# Antibody Fv variants against Streptococcus pyridoxal kinase

Target, pyridoxal kinase from Streptococcus (residues written without a prefix): MGDNGRLYQGFDRDYVEAMKDFCQQADVIIPNLTEAALLTGSPYLEEGSYDMTTIENLLRNLSRLGPRKVILTGISFETEKIGLAYFDKETNQVIYRMRKRYQSHFYGSGDLLMAILSAGYFHNLDFLKVCDLALDFLNKVLLFTLSSGRPLKYGLCYEPYIGYLFNGINELLEEKNEK

Starting Fv (heavy chain H: and light chain L:, each numbered sequentially): VH: EVKLEESGGGLVQPGGSMKLSCAASGFTFSAFIMDWVRQSPEKGLEWVAEIINNGNNIAIHYAESVKGRFTVSRDDSKSSVYLQMNSLRAEDTGIYYCSGDEFDYWGQGTLVTVSA VL: QVVLTQSPGIMSASPGEKVTITCSASSSLDYMYWFQQKPGTSPKLWIYSTFLRASGVPARFRGSGSGTSYSLTISRMEAEDAATYYCQQEDSNPLTFGGGTKLEIK

Computed backbone of the complex, before any changes:
């Protein structure tokens, strides 16, 4: 949708209003900071300009659009870390998951995160553990893609790590079934 | 298959200097993260330094106990990472490991003994 | 810096026995990492991101915990599990390790 507080080419206010309508029907949304600003009608948050209270307020405002679960990506409170913030309307909890920063943006991570979280949702797995598995998988994929010399614009080279992801999901399934 | 091999350890007097090398083989050297970790009976495992190449720049971090005395560098043409150790102290004695890709790979270690 | 305190420092277990090693942090963390080291060898990454097993790690090993309290559990001790185990955190610079737990077979 957008990046660094600017709309991508081909996006306008009508498109943003359509995305708001879609969010009312979605159970889970995974916006970045640019998308979050557009959806809530608020200023784009520059790195270094926000704290946890600011992010909590933004998450609650995004949840008012309809979704029960909001995952805000690209959050950074210190230069060497980047990650996500998770809000669950049912528990009224905000939880942060921060990882080492290998590059300034989560290229392609939204689609992969949604796919992994959907698998966890359909199997009713521990959501925070699914988030941690997804972040670890994406980190390995990002590091591999960067080390291989492939430009990030061509997407992440995740195929070598598919087995790793599936083993992690199976591990969580085993934990669930033991209870 | 990735292999890491440390070299350059030995006996040195307090106040002396020593340079350790970590040579990578078994793949094109493009490791994004390399760490130095040391081990002694008194302190166990202790992180020493990290060098990160994020595609745009190099980030380097040091443990407080070695900051100002130790310098990490890398030479991609030789698939090597280096640890220059100056103003050595007895408490720097230990086995020095290099480790790659967030500790997925470890060398066998090289012993550094700082003794009068 | 974050101090990691492991308990116990040394323990023994018979084959088939359940083993639990603990790691307490001086401040709240999101993730814990565990390493296995056998005499004369370098450490190996064993558990990452609190609960995920590294490649080749047997399913009898499980990591758990949150906040300031983390553990590594072996459901049934085997002779090959005798080693020293270290916890490690990367949430806060500098990266720090626990003091280690030496696990011996009876």
């Amino acid at each position: 949708m957008g990046d660094n507080g600017r709309l991508y080419q081909g996006f306008d206010r009508d498109y943003v209003e359509a995305m708001k309508d879609f969010c009312q029907q979605a159970d889970v949304i995974i916006p970045n900071l640019t998308e979050a600003a557009l959806l809530t009608g608020s200023p784009y948050l520059e790195e270094g300009s926000y704290d946890m209270t600011t992010i909590e307020n933004l998450l609650r405002n995004l949840s008012r659009l309809g979704p029960r679960k909001v995952i805000l990506t690209g959050i950074s409170f210190e230069t060497e870390k980047i990650g996500l913030a998770y809000f669950d309307k049912e528990t009224n909890q905000v939880i942060y998951r921060m990882r080492k920063r290998y590059q300034s943006h989560f290229y392609g991570s939204g689609d992969l995160l949604m796919a992994i979280l959907s698998a966890g949702y359909f199997h009713n797995l521990d959501f925070l553990k699914v988030c941690d598995l997804a972040l670890d998988f994406l980190n390995k994929v990002l590091l591999f893609t960067l080390s291989s010399g492939r430009p990030l614009k061509y997407g992440l080279c995740y195929e070598p790590y598919i087995g790793y992801l599936f083993n992690g999901i199976n591990e969580l399934l085993e934990e669930k079934n033991e209870k | 298959e990735v292999k890491l091999e440390e070299s350059g350890g030995g006996l040195v007097q307090p106040g002396g200097s020593m340079k350790l090398s970590c040579a990578a083989s078994g793949f094109t050297f493009s490791a994004f993260i390399m760490d130095w970790v040391r081990q002694s009976p008194e302190k166990g495992l202790e992180w020493v330094a990290e060098i990160i190449n994020n595609g745009n720049n190099i980030a380097i971090h040091y443990a407080e106990s070695v900051k100002g005395r130790f310098t990490v560098s890398r030479d991609d043409s030789k698939s090597s990472v280096y640890l220059q150790m100056n103003s050595l102290r007895a408490e720097d004695t230990g086995i020095y490991y290099c480790s790659g890709d967030e500790f997925d790979y470890w060398g066998q270690g090289t012993l550094v003994t700082v003794s009068a | 810096q974050v101090v990691l305190t492991q308990s116990p420092g040394i323990m023994s277990a018979s084959p088939g026995e359940k083993v639990t090693i603990t790691c307490s942090a001086s401040s709240s963390l999101d993730y814990m990492y565990w390493f296995q080291q056998k005499p004369g060898t370098s450490p190996k990454l064993w558990i990452y991101s609190t609960f995920l097993r590294a490649s080749g790690v047997p399913a009898r090993f499980r990591g758990s915990g949150s906040g300031t309290s983390y553990s590594l559990t072996i459901s049934r001790m085997e002779a090959e599990d005798a080693a020293t185990y270290y916890c490690q955190q990367e949430d806060s610079n500098p990266l720090t390790f626990g003091g280690g737990t030496k696990l011996e077979i009876k």

All structures and binding outcomes here are predictions drawn from modelled interfaces, and none was measured.

Variant 1. L:R53->T, in CDR-L2, gave a poorer predicted binder than the starting design, which remained the incumbent. The arginine had lain against E171, on a target helix, and formed a salt bridge with it. Threonine managed a hydrogen bond to the same glutamate, but it is short and uncharged. The loss of the charge pair probably explains the decline, though a distant salt bridge from L:E90 to K100 also disappeared.

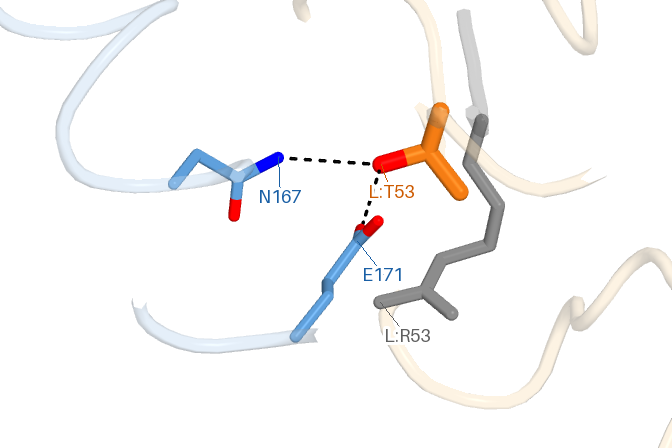
L:R53->T near target N167 and E171, with the old side chain in gray, the new one in orange and the target's residues in blue. The close-ups each come from a single predicted structure, whose polar contacts are dashed; the description keeps to bonds found in a majority of the models.

Variant 2. H:E50->Y in CDR-H2 and L:Y31->D in CDR-L1 together made a far poorer predicted binder. H:E50 had formed a salt bridge with K100, while L:Y31 had rested on R99 and D132 and hydrogen-bonded to the latter. The variant could not be placed reliably on the target, so its contacts are unknown. Removing the partner of K100 or bringing an acid close to D132 could each have hurt, and the two effects cannot be separated.

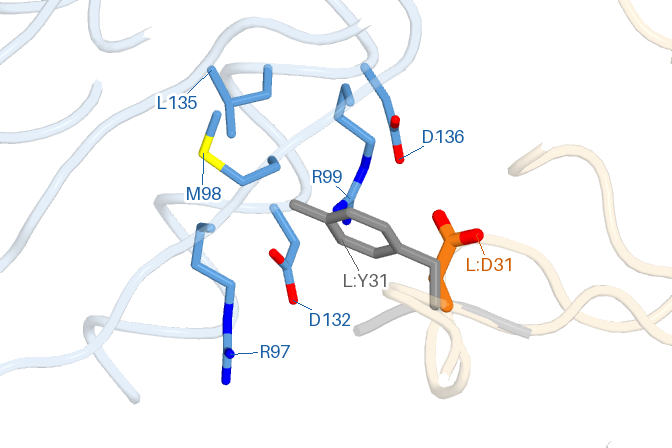
L:Y31->D with target R97, M98, R99, D132, L135 and D136.

Variant 3. With L:Y48->F, in the framework just before CDR-L2, predicted binding was essentially unchanged, and the incumbent stayed. The tyrosine had packed against D136, K140 and Y164 and hydrogen-bonded to Y164. Phenylalanine, which lacks the hydroxyl, gave up that bond and the D136 contact but still met K140 and Y164. The hydroxyl therefore seemed dispensable.

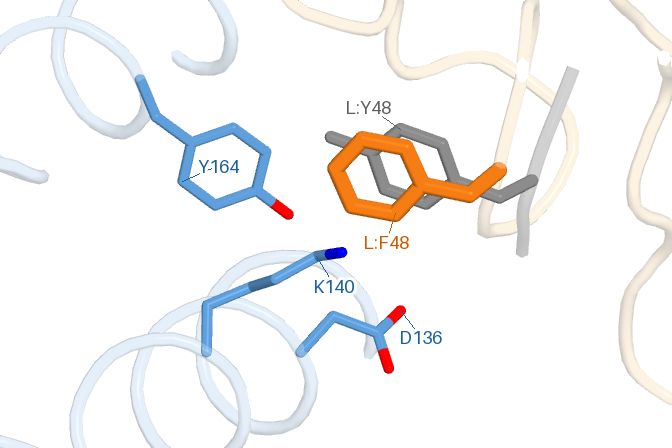
L:Y48->F with target D136, K140 and Y164.

Variant 4. The CDR-L3 edit L:E90->Q produced a better predicted binder, which became the incumbent. The glutamate had made a salt bridge with K100 and a backbone hydrogen bond to K81, whereas the neutral glutamine only grazed K81. These local losses do not explain a gain. The benefit may have come from the heavy chain, where H:I33 now packed against K100, H:I52 reached Y102, and H:E102 hydrogen-bonded to N139.

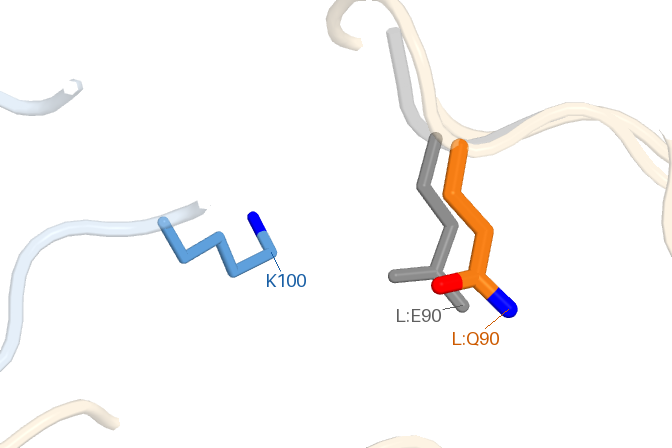
L:E90->Q beside target K100.

Variant 5. H:A31->G, in CDR-H1, was a poorer predicted binder than the incumbent and was dropped. The alanine had only brushed S147, and glycine made no lasting contact with the target. Elsewhere, H:I33 came off K100 and L:D30 lost its salt bridge with R97. Glycine allows more backbone freedom, which may have unsettled the loop in this pose.

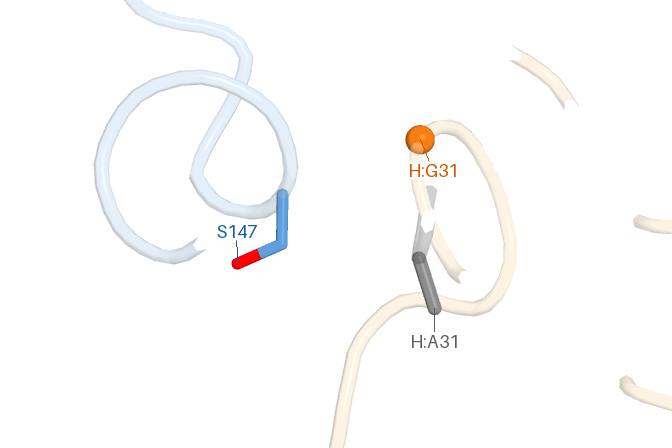
H:A31->G beside target S147.

Variant 6. A poorer predicted binder came from H:D101->G, in CDR-H3, so the aspartate was kept. It had been in faint contact with L143 and S147, and glycine had no persistent contact at all. A remote salt bridge between L:R62 and E175 was also lost. Such slight direct contacts hardly account for the result, and the aspartate may have helped to shape this short loop.

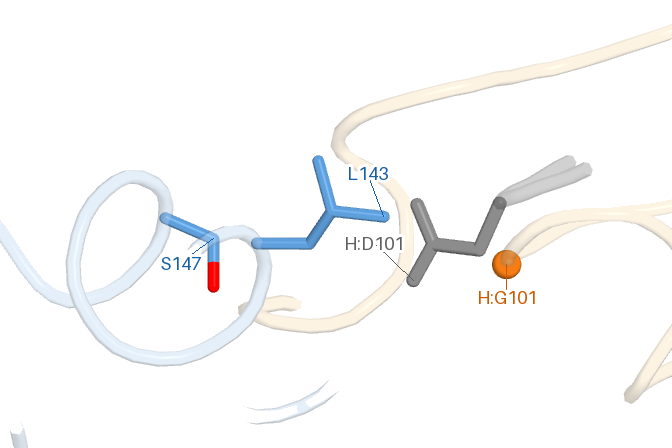
H:D101->G with target L143 and S147.

Variant 7. Combining H:G55->Q in CDR-H2 with L:L52->T in CDR-L2 yielded a far poorer predicted binder. The glycine had sat at the edge of Y102, and the leucine had packed against L133 and D136 on a target helix. No dependable binding arrangement emerged for the variant. Threonine offers less nonpolar surface to L133, and glutamine might not suit a backbone shaped around glycine, but neither edit can be singled out.

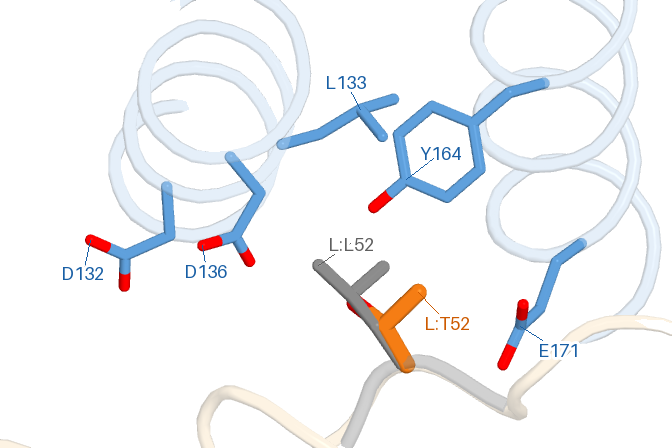
L:L52->T, with the variant laid onto the earlier design's pose, among target D132, L133, D136, Y164 and E171.

Variant 8. H:A31->G in CDR-H1, paired with L:L52->F in CDR-L2, made a better predicted binder, and both edits entered the incumbent. The Fv shifted on the target. Where leucine had met L133 and D136, phenylalanine spanned K129, L133, G168 and L172, a largely nonpolar patch between helices where the missing side chain of G168 plausibly leaves room for a ring. H:G31 now made a backbone hydrogen bond to S147, as did H:S30, and H:I33 reached L143. Since the glycine had hurt on its own in variant 5, phenylalanine was the likelier source of the gain, although the two may have worked together in the new pose.

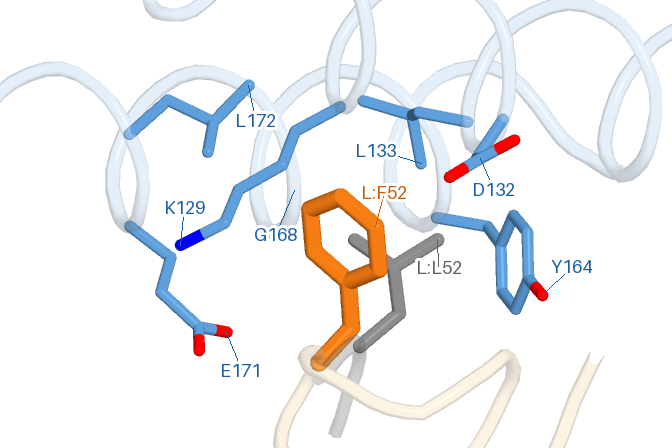
L:L52->F among target K129, D132, L133, Y164, G168, E171 and L172.

Variant 9. L:F52->R, at the same CDR-L2 position, turned the incumbent into a far poorer predicted binder. Arginine formed salt bridges with D136 and E171 and a hydrogen bond to Y164, but it abandoned the patch that phenylalanine had covered. The pose moved again, and H:D101 lost its salt bridge and backbone hydrogen bond to K140. The new charge pairs apparently could not replace the nonpolar packing around L133 and L172.

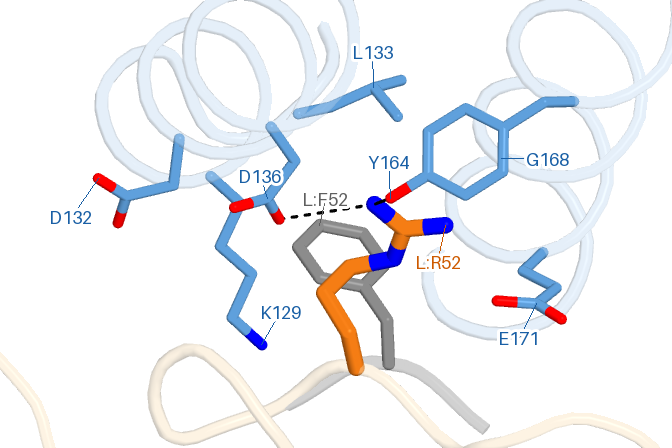
L:F52->R among target K129, D132, L133, D136, Y164, G168 and E171.

Variant 10. The design carrying L:R53->W, in CDR-L2, was a poorer predicted binder and was set aside. In the incumbent, the arginine formed salt bridges with E171 and E174. Tryptophan packed against both and kept the backbone hydrogen bond to E171, but had no charge to offer them. With a small polar residue and a large aromatic one both falling short, positive charge seemed to be what this acidic stretch of helix favored.

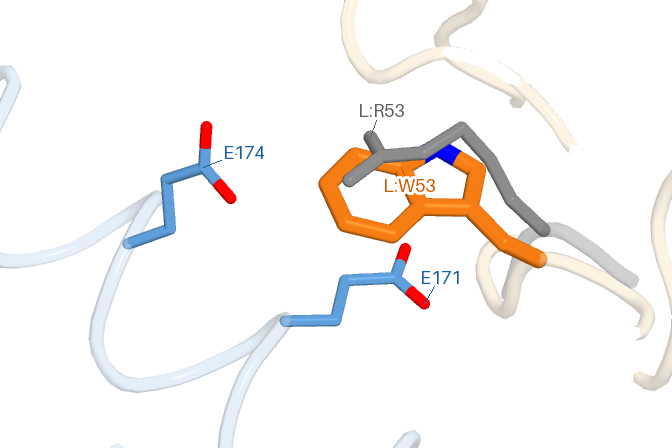
L:R53->W with target E171 and E174.

Variant 11. L:F51->N, also in CDR-L2, left the design neither a better nor a poorer predicted binder, and the incumbent stood. Phenylalanine had packed against K129, and the smaller, polar asparagine did the same. The phenyl ring appeared to add little in this pose.

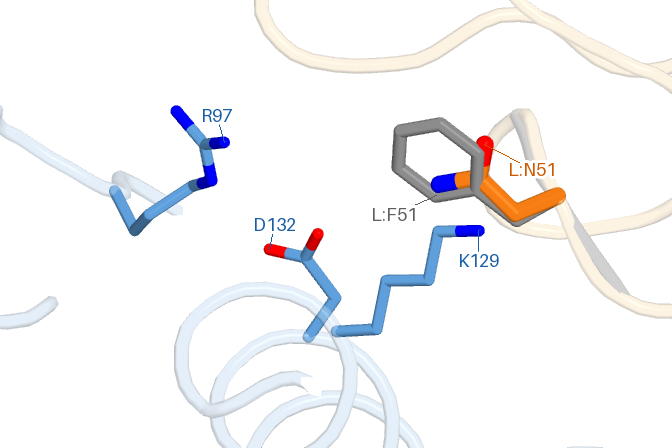
L:F51->N with target R97, K129 and D132.

Variant 12. Predicted binding held about level after the CDR-H1 edit H:F32->Y, which was not retained. The phenylalanine had packed on L143 and L146 in the starting design but by now had no consistent contact. Tyrosine merely skimmed Y161, and nearby H:T28 came away from F144. The position seemed too peripheral for an added hydroxyl to matter.

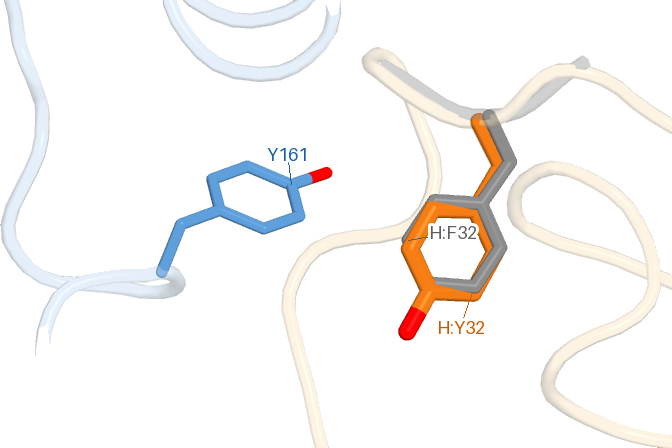
H:F32->Y beside target Y161.

Variant 13. L:Y31->R, in CDR-L1, was a comparable predicted binder and did not displace the incumbent. Tyrosine had packed against R99 and D132, with a hydrogen bond to D132. Arginine gained a salt bridge with D136, but it also lay against R99, bringing two positive charges together. H:D104 meanwhile lost its salt bridge with K140. On this surface of mixed charge, the gains and losses probably cancelled.

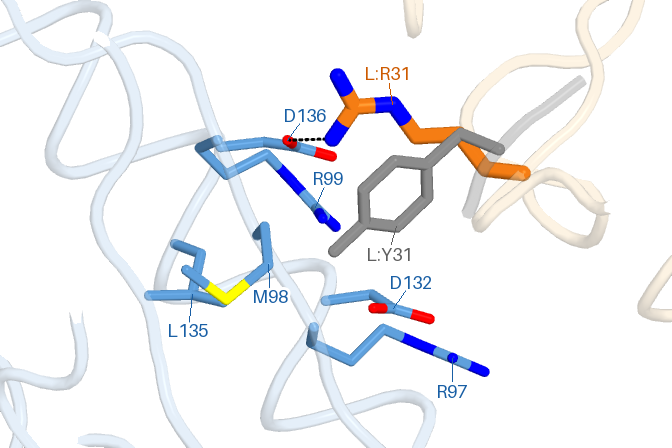
L:Y31->R with target R97, M98, R99, D132, L135 and D136.

Variant 14. The adjacent CDR-L2 edits L:F51->Y and L:F52->L gave a far poorer predicted binder. Tyrosine kept the K129 contact and added packing and a hydrogen bond to D132. Leucine, however, touched only L133, giving up K129, G168 and L172. Backbone hydrogen bonds from H:S30 to S147 and from H:D101 to K140 also vanished. The edits were not tested separately, but the reduced coverage at L:52 was the likelier cause, in keeping with variant 9.

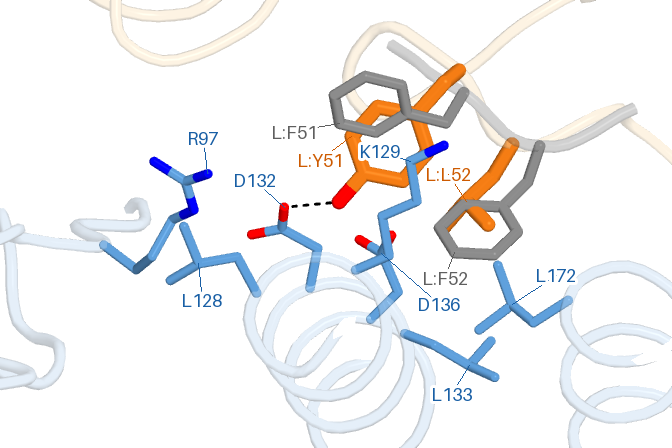
L:F51->Y and L:F52->L with target R97, L128, K129, D132, L133, D136 and L172.

Variant 15. On its own, L:F51->W in CDR-L2 gave a better predicted binder and became the incumbent. Phenylalanine had met only K129. Tryptophan packed against both K129 and D132 and hydrogen-bonded to D132, presumably through its ring NH. L:Y31 switched its hydrogen bond from D132 to R99, and L:S49 gained one to D136, while L:D30 and L:D91 lost salt bridges with K81. A large ring that also donates a hydrogen bond probably reached D132 in a way that phenylalanine and asparagine could not. Tyrosine had made similar contacts in variant 14, where the loss of L:F52 may have masked any benefit.

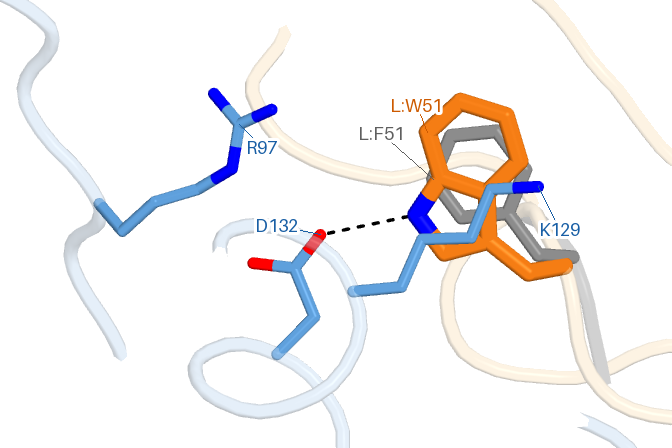
L:F51->W with target R97, K129 and D132.

Variant 16. H:I33->L in CDR-H1 together with L:Q90->E in CDR-L3 made no real difference to predicted binding, and neither was carried forward. Leucine packed against Y102 and L143 just as isoleucine had. Glutamine had been in marginal contact with K100, and the restored glutamate packed against it without a salt bridge, while H:E50 lost its own bridge to that lysine. The advantage of glutamine in variant 4 may have depended on the earlier pose, or the leucine may have offset its loss.

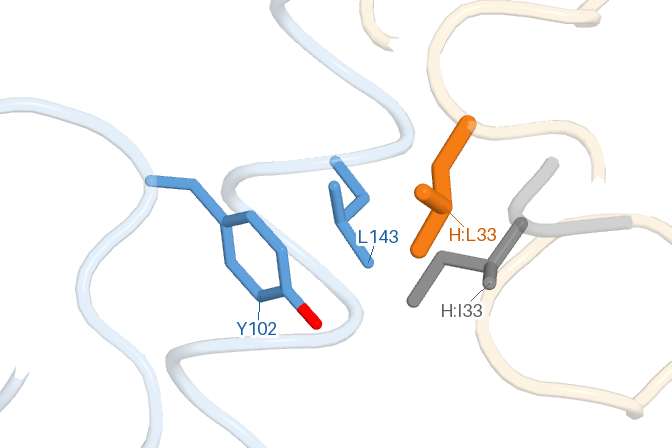
H:I33->L with target Y102 and L143.

The best design was variant 15, which carried H:A31->G, L:F51->W, L:L52->F and L:E90->Q. It was a far better predicted binder than the starting Fv, and its interface was modelled with confidence.

Final sequences: VH: EVKLEESGGGLVQPGGSMKLSCAASGFTFSGFIMDWVRQSPEKGLEWVAEIINNGNNIAIHYAESVKGRFTVSRDDSKSSVYLQMNSLRAEDTGIYYCSGDEFDYWGQGTLVTVSA VL: QVVLTQSPGIMSASPGEKVTITCSASSSLDYMYWFQQKPGTSPKLWIYSTWFRASGVPARFRGSGSGTSYSLTISRMEAEDAATYYCQQQDSNPLTFGGGTKLEIK

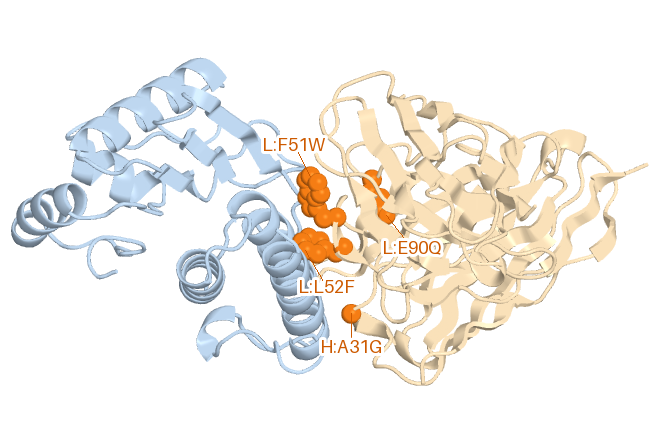
The whole final complex, with the target in pale blue, the binder in pale orange and the side chains that differ from the start as orange spheres.

The predictions for this target most clearly favored a particular set of side chains in CDR-L2. They preferred tryptophan at L:51 to cover K129 and hydrogen-bond to D132, phenylalanine at L:52 to fill the patch around L133, G168 and L172, and arginine at L:53 to pair with E171 and E174. Around this core, L:S49 hydrogen-bonded to R99 and D136, L:48 accepted either tyrosine or phenylalanine against Y164, and L:31 accepted tyrosine or arginine against R99.

On the heavy chain, the favored model placed aliphatic side chains at H:33 and H:52 against Y102 and L143, H:E50 opposite K100, and the acidic H:D101, H:E102 and H:D104 around K140, although most of these were not tested singly. Glycine at H:31 was favored only alongside L:F52, and glutamine at L:90 helped early but was not clearly needed later. The predictions argued against removing the charge at L:53, putting arginine at L:52, and replacing H:D101 with glycine. Smaller residues at L:52 and aspartate at L:31 also fared badly, though only in paired edits.